# Mutating a nanobody against a YdhG-like protein

The target is a YdhG-like domain-containing protein from Bacteroidota: MKTETEKVNEFMQKFNHPLQEEMDAVREIIMKANASIGEHIKWGMPSFFYKNDMATFAPKAKKYVQIVFHKGVLLDDGSGLLEGDHPERRDAKFHNMEDVKAKQSNLGKVVNNWVKIMNQ

The starting nanobody, numbered sequentially from its first residue: QVQLVESGGGPVEAGGSLRLSCAASGRTFSIDAMAWFRQAPGKEREFLSVLSYGLDFTSIADSVKGRFTMSRDPAKITVYLQMNGLKPEDTAVYYCAAETSTRHSTPSDWEGYLDWGQGTQVTVSS

Here is the predicted structure of the unmutated complex.
């Protein structure tokens, strides 16, 4: 029986996104930001959770890595990382490895803020 | 709270087609995904398809891949299930479900959905 992380590993090895290395880096940043974060496959894509699902990679964009924060409105800190005006959802986008590195600190803060909110 | 109403069911001959609709109302901005399930007499609910609004992405069960296609209305929270090449084995009540919580759950697990329509009967004659 495969673990959820083994299932995500297999997905990431096969997905072959134009920016796969950036996608792998974003996954690593999220998982390392807080030890309580789990991962699984949801809606056919890698998804990250603590108590509730937090964020899921979206597959359509090819010129950037896109990840959807399902309740991103609760996490928006004004840094520019989270984009969009949906009542609840927000997107984060990463155009290349330099962009991933530039956004790494803020991404980690968003992840830790999710854990804080879920513990309230 | 959301309300879901399925329509488009009915009798159809084997090999035929039907298009089901599920219209959502109420707090529809809170809907993360909508799914189709079906239930034949004496069986558990079987997952067919799910559409994630945030990802704008659809997943479909292997058992109906190639025959069933899920889509959505561009302007309102309404999803469709196009069913082609229908077989007597497709006879069931078809249900629409909505995920309005991001609880850690699997989209194919019917027990993880809290908002359901009343269902629409599809009967495929041989």
């Amino acid at each position: 029986m495969k673990t959820e992380t083994e299932k995500v590993n297999e997905f990431m090895q096969k997905f072959n996104h134009p920016l796969q290395e950036e996608m792998d880096a974003v996954r690593e940043i999220i998982m390392k930001a807080n030890a309580s974060i789990g991962e699984h496959i949801k809606w056919g894509m890698p998804s990250f959770f603590y108590k509730n699902d937090m964020a899921t990679f979206a597959p359509k964009a090819k010129k950037y890595v896109q990840i959807v924060f399902h309740k991103g409105v609760l996490l928006d800190d004004g840094s520019g990382l989270l984009e969009g005006d949906h009542p609840e959802r927000r997107d984060a986008k990463f155009h290349n490895m330099e962009d991933v590195k530039a956004k790494q600190s803020n991404l980690g803060k968003v992840v830790n803020n999710w854990v804080k909110i879920m513990n309230q | 709270q959301v309300q879901l109403v399925e329509s488009g069911g009915g009798p159809v001959e084997a090999g035929g087609s039907l298009r089901l609709s599920c219209a959502a109302s109420g707090r529809t901005f809170s809907i993360d995904a909508m799914a189709w399930f079906r239930q034949a007499p004496g069986k558990e609910r079987e997952f067919l398809s799910v559409l994630s609004y945030g990802l704008d992405f659809t997943s479909i069960a292997d058992s109906v891949k190639g025959r069933f296609t899920m889509s959505r209305d561009p302007a309102k929270i309404t999803v469709y299930l196009q069913m082609n090449g229908l077989k007597p084995e497709d006879t069931a009540v078809y249900y629409c479900a909505a995920e309005t919580s991001t609880r850690h759950s699997t989209p194919s697990d019917w027990e993880g959905y809290l908002d359901w329509g009343q269902g629409t009967q599809v009967t495929v004659s041989s």

All structures and binding changes here are computed predictions, not laboratory measurements.

## Y53K and L55K

How do Y53K and L55K, both in CDR2, change predicted binding? They erode it severely, and the starting design remains the incumbent.

The binder's Y53 only grazes the target's R89, but L55 nestles against target residues W43, M45, T56, A58, P59 and V68. The mutant cannot be placed reliably. A charge probably suits that largely nonpolar patch poorly, though the two lysines cannot be judged separately.

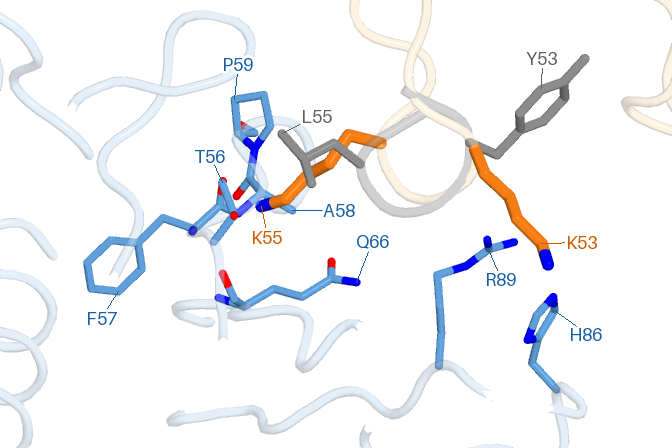
Y53K and L55K laid onto the earlier pose near the target's T56, A58, P59 and R89, with old side chains gray, new ones orange and target residues blue. Only one of the repeated predictions is pictured each time, with dashes for its possible hydrogen bonds; some don't hold up in repeat predictions, and the text doesn't count them.

## A33G

Should we expect A33G, in CDR1, to boost binding? No, expect a steep decline.

The binder's A33 rests against the target's W43, which glycine hardly reaches, and the binder's L55 loses the target's M45 and P59. Removing one methyl group may leave a gap beside the tryptophan or loosen the backbone. We keep alanine.

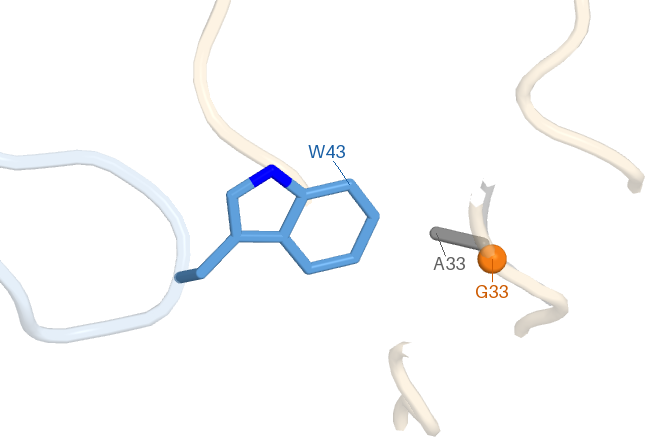
A33G beside the target's W43.

## V50W and T102Y

Is V50W in CDR2, with T102Y in CDR3, a predicted upgrade? No, it is a large downgrade.

The new tryptophan meets the target's W43 as valine did, but the binder's A33 loses that contact, suggesting crowding. Y102 keeps the backbone-to-backbone hydrogen bond with the target's D53 and touches the target's H70 and K71, while giving up threonine's additional bond to D53. Either bulky ring could be responsible, and neither is retained.

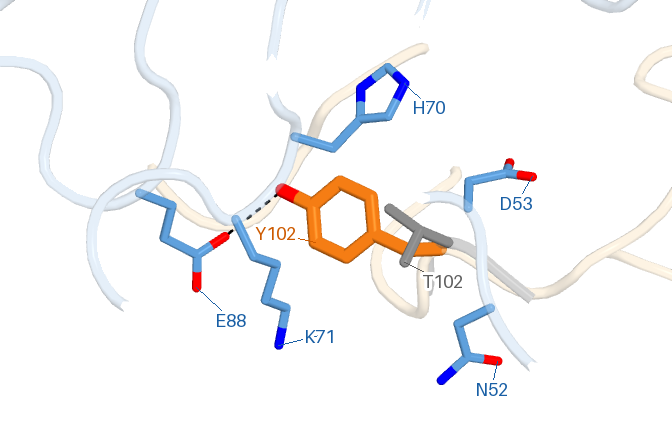
T102Y among the target's N52, D53, H70, K71 and E88.

## S52N and T102L

Which is predicted to bind more tightly, the incumbent or the mutant with S52N in CDR2 and T102L in CDR3? The mutant, which becomes the incumbent.

The binder's N52 lies against the target's W43, as serine did. L102 gives up threonine's additional hydrogen bond but keeps the backbone pairing with the target's D53, and spans the target's W43, H70 and K71. The binder's S105 gains a backbone hydrogen bond to the target's K42.

Leucine's wider nonpolar reach is a plausible benefit, but the credit belongs to the pair. Notice that the binder's L55 loses the target's M45 and P59 here too, so those contacts seem dispensable.

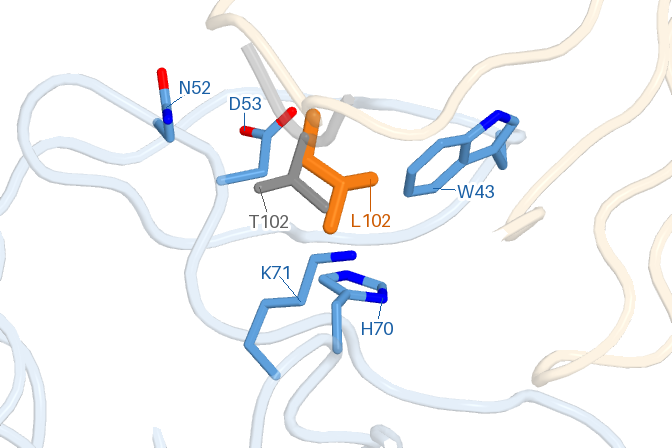
T102L among the target's W43, N52, D53, H70 and K71.

## S101T

If S101T, in CDR3, were the only difference from the incumbent, would predicted binding remain the same? Yes, roughly, so the incumbent stays.

Serine and threonine both merely brush the target's N52, leaving the added methyl little to do. The binder's V50 slips off the target's W43 at no evident cost.

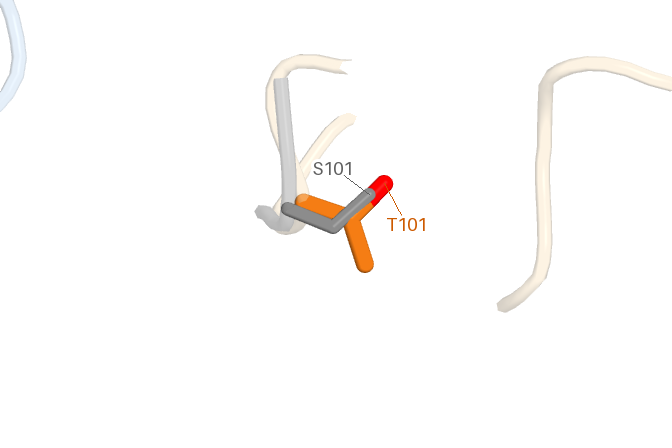
S101T, with no target residue close enough to draw.

## H104P and S105R

How does the mutant with H104P and S105R, both in CDR3, compare in predicted affinity? It falls far short of the incumbent.

Beforehand, the binder's H104 lies against the target's H40 and F49, and the S105 backbone bonds to the target's K42. Afterwards there is no dependable pose. Proline could bend the loop, or arginine could repel the lysine; this pair cannot tell us which.

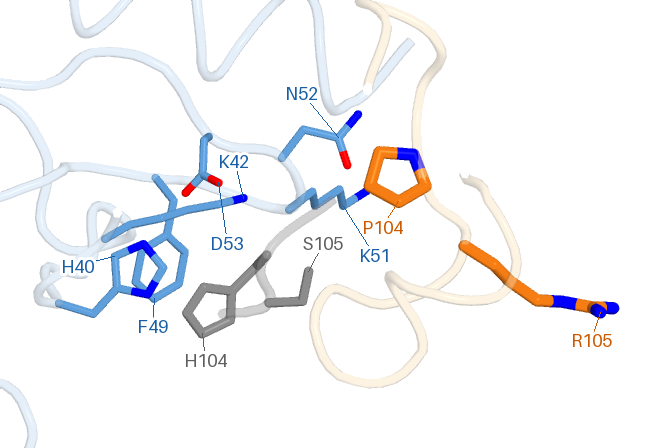
H104P and S105R laid onto the earlier pose near the target's H40, K42, F49 and K51.

## T100I and L102P

What do T100I and L102P, in CDR3, do to predicted binding? They erode it, and both are dropped.

The binder's T100 skims the target's K71, while isoleucine makes no lasting contact. P102 retains only the target's H70. Proline has no amide hydrogen to donate, which may explain the lost backbone bond with the target's D53. In CDR1, I31 and D32 also lose their hydrogen bond and salt bridge to the target's R89.

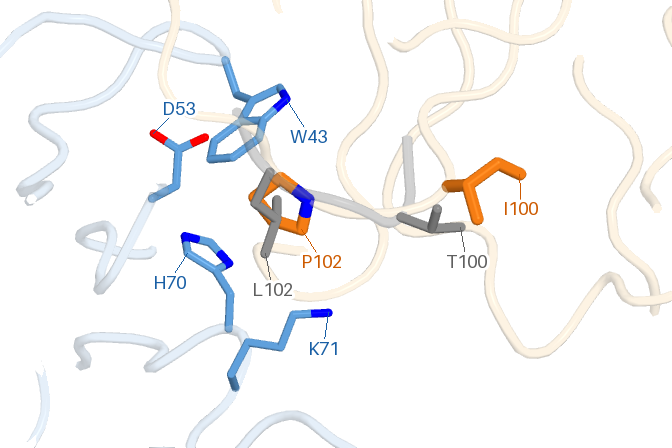
T100I and L102P near the target's W43, D53, H70 and K71.

## E99D and T100W

Should we expect a boost from E99D with T100W, in CDR3? No, expect a sharp decline, leaving the incumbent in place.

The binder's E99 forms a salt bridge with the target's K42, despite lying near the like-charged target residue D53. Aspartate, one carbon shorter, touches the target's W43 instead, suggesting that reach matters as well as charge. W100 finds no stable partner, and the binder's I31 loses its bond to the target's R89.

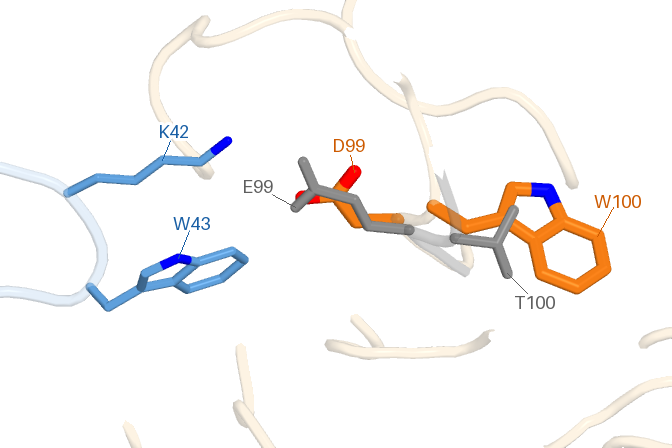
E99D and T100W near the target's K42 and W43.

## L55P and L102I

Is L55P in CDR2, with L102I in CDR3, a predicted upgrade? No, it is a major downgrade, and both leucines stay.

They cover two target patches: W43, T56, A58 and V68 for L55, and W43, H70 and K71 for L102. The mutant has no trustworthy pose. Its replacements are nonpolar too, so shape is the likelier problem: proline constrains the backbone, and isoleucine branches closer to it.

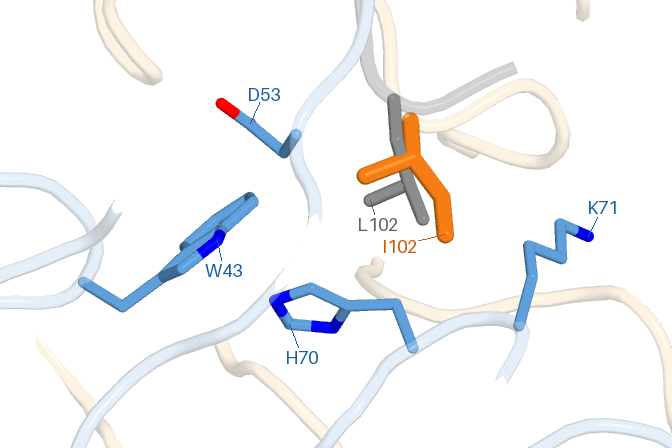
L102I among the target's W43, D53, H70 and K71.

## L55Y and E99V

Which should bind more tightly, the incumbent or the mutant with L55Y in CDR2 and E99V in CDR3? The incumbent, by a wide predicted margin.

No convincing pose emerges. Tyrosine may be too large for leucine's place beside the target's T56, A58 and V68, and valine cannot form a salt bridge with the target's K42. Either might be enough.

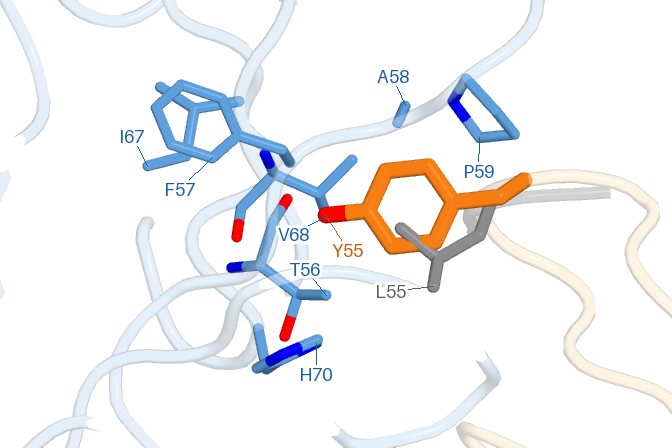
L55Y laid onto the earlier pose near the target's T56, A58, P59 and V68.

## S101T and W110P

If S101T and W110P, in CDR3, were the only differences, would predicted binding remain the same? No, it would increase, and this mutant becomes the incumbent.

The contacts do not explain why. The binder's residue 101 still just brushes the target's N52, and neither tryptophan nor proline at 110 holds a contact. Since S101T alone was neutral, W110P or the combination is implicated, perhaps through stiffening the loop.

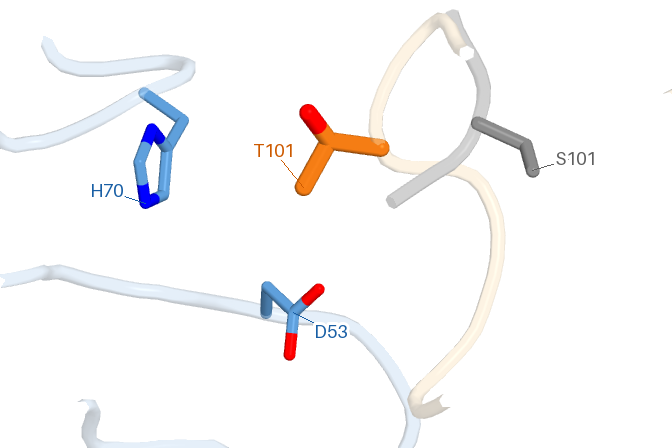
S101T near the target's D53 and H70.

## I31V

How does the I31V mutant, altered in CDR1, compare in predicted affinity? It falls short, so isoleucine stays.

The binder's I31 backbone makes a hydrogen bond to the target's R89, which V31 scarcely touches. Valine has the same backbone atoms, so the longer side chain presumably helps position them.

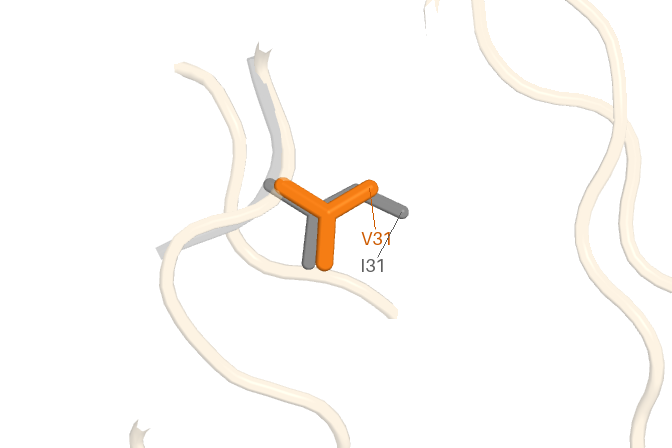
I31V, with no target residue close enough to draw.

## L55M and E99W

How do L55M in CDR2 and E99W in CDR3 change predicted binding? They erode it badly, and neither is kept.

Methionine is a fairly mild substitute for leucine against the target's W43, T56, A58 and V68. Tryptophan, however, removes the charge that pairs with the target's K42 and adds bulk near W43. It is the stronger suspect, but with no reliable pose and two mutations, that remains an inference.

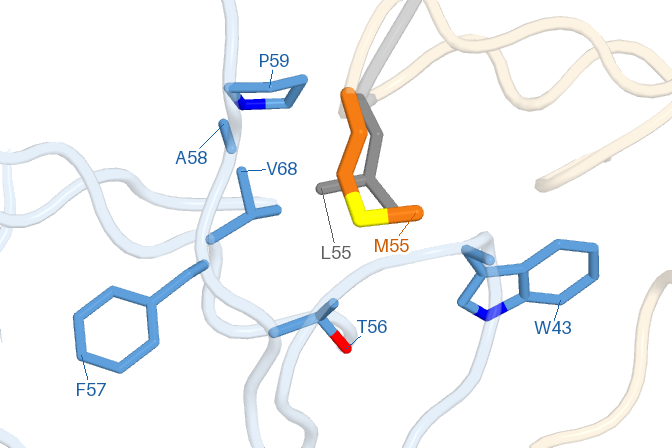
L55M among the target's W43, T56, A58, P59 and V68.

## H104P

Should we expect H104P alone, in CDR3, to boost binding? Yes, a boost is predicted, and we have a new incumbent.

The binder's H104 hydrogen-bonds to the target's H40 and lies against H40 and F49. Proline leaves H40, keeps F49 and gains the target's K51. Its rigid, nonpolar ring may steady the loop while fitting against the aromatic ring and lysine's hydrocarbon stem. This points to S105R as the earlier pair's problem, although the background has since changed.

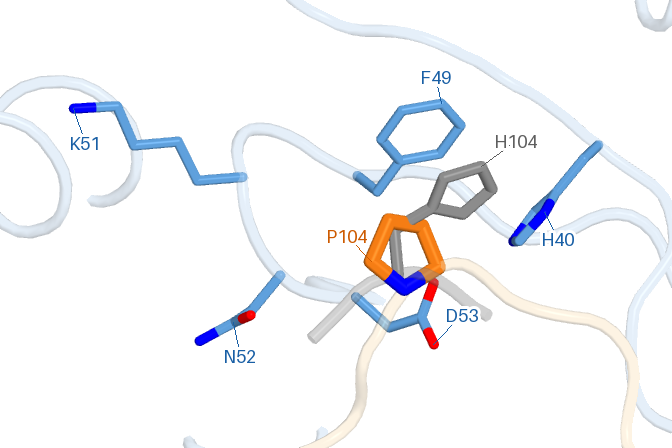
H104P among the target's H40, F49, K51, N52 and D53.

## R103S

Is R103S, in CDR3, a predicted upgrade? No, it is a substantial downgrade, and arginine remains.

Both residues bond to the target's K42 through their backbone, yet the neighboring binder residue L102 loses the target's W43 in the mutant. Arginine may support the loop's shape, though the contacts explain a decline this large only in part.

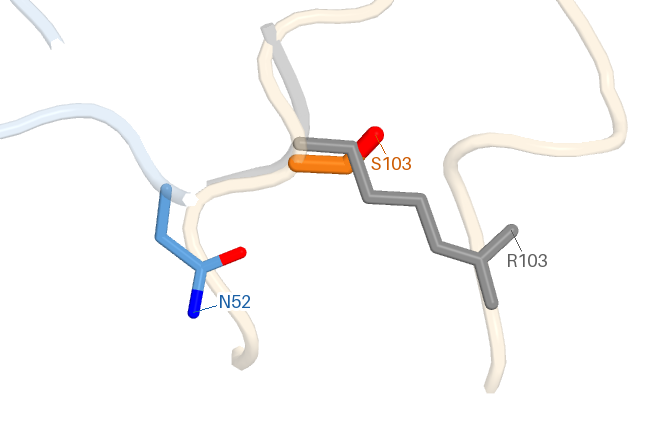
R103S near the target's N52.

## S105E

Which is predicted to bind more tightly, the incumbent or the CDR3 mutant S105E? The incumbent, by far.

Glutamate might seem a natural partner for the target's K42, but the binder's S105 binds that lysine through its backbone, and the mutant has no credible pose. With arginine also faring poorly in its pair, size or loop geometry seems a better explanation than the sign of the charge.

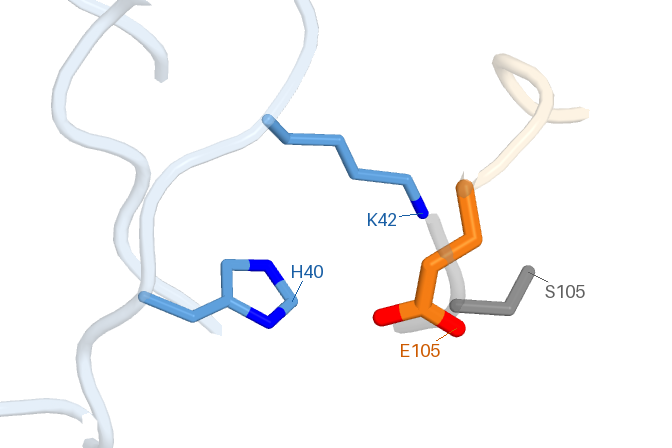
S105E near the target's H40 and K42.

## L102Y and S105N

If L102Y and S105N, in CDR3, were the only differences, would predicted binding remain the same? No, it would decrease greatly, so neither is adopted.

N105 keeps the backbone bond to the target's K42. Y102 only grazes the target's K71 and E88, losing leucine's contacts with W43 and H70 and its backbone pairing with D53. The binder's E99 also loses its salt bridge, and P104 leaves the target's K51. The loop appears displaced, plausibly by tyrosine, though asparagine may contribute.

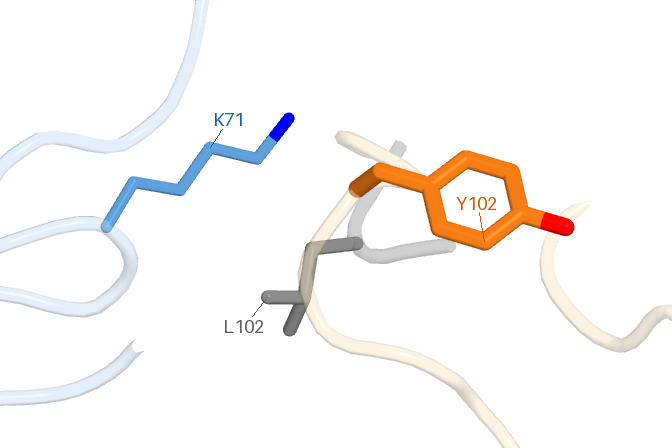
L102Y near the target's K71, with the old binder laid onto the new pose.

## The resulting design

The best design carries S52N, S101T, T102L, H104P and W110P. It has a confidently modelled interface and is predicted to bind far better than the start.

Its sequence is: QVQLVESGGGPVEAGGSLRLSCAASGRTFSIDAMAWFRQAPGKEREFLSVLNYGLDFTSIADSVKGRFTMSRDPAKITVYLQMNGLKPEDTAVYYCAAETTLRPSTPSDPEGYLDWGQGTQVTVSS

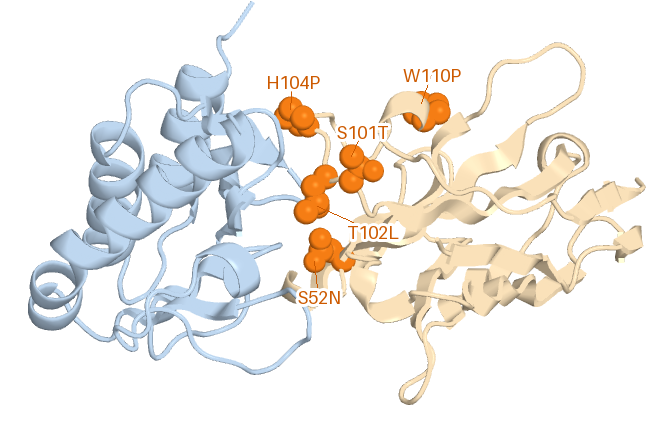
The final complex, with the target pale blue, the binder pale orange and side chains that differ from the start as orange spheres.

## What this target wants from a binder

The predictions favor close packing around the target's W43, supplied by binder residues A33, V50, N52, L55, F57, L102 and P107. Position 33 prefers alanine to glycine. Leucine is the best-supported choice at 55 and 102, although every replacement there came with a second mutation.

They also favor a CDR3 that presents its backbone to the target: residue 102 to D53, and 103 and 105 to K42. That goes with arginine at 103, small serine at 105, proline at 104 against the target's F49 and K51, and probably proline at 110.

Acidic binder residues meet the target's positive charges: E99 pairs with K42, D56 with K60, and D32 with K71 and R89. Nearby, the binder's I31 bonds to the target's R89, and F29 rests on the target's P87 and E88.

The predictions argue against trimming binder residues 31, 33 or 103, or putting a long charged side chain at 105. Less certainly, since the evidence comes from pairs, they discourage replacing E99 or forcing large aromatic rings into positions 50, 55, 100 and 102.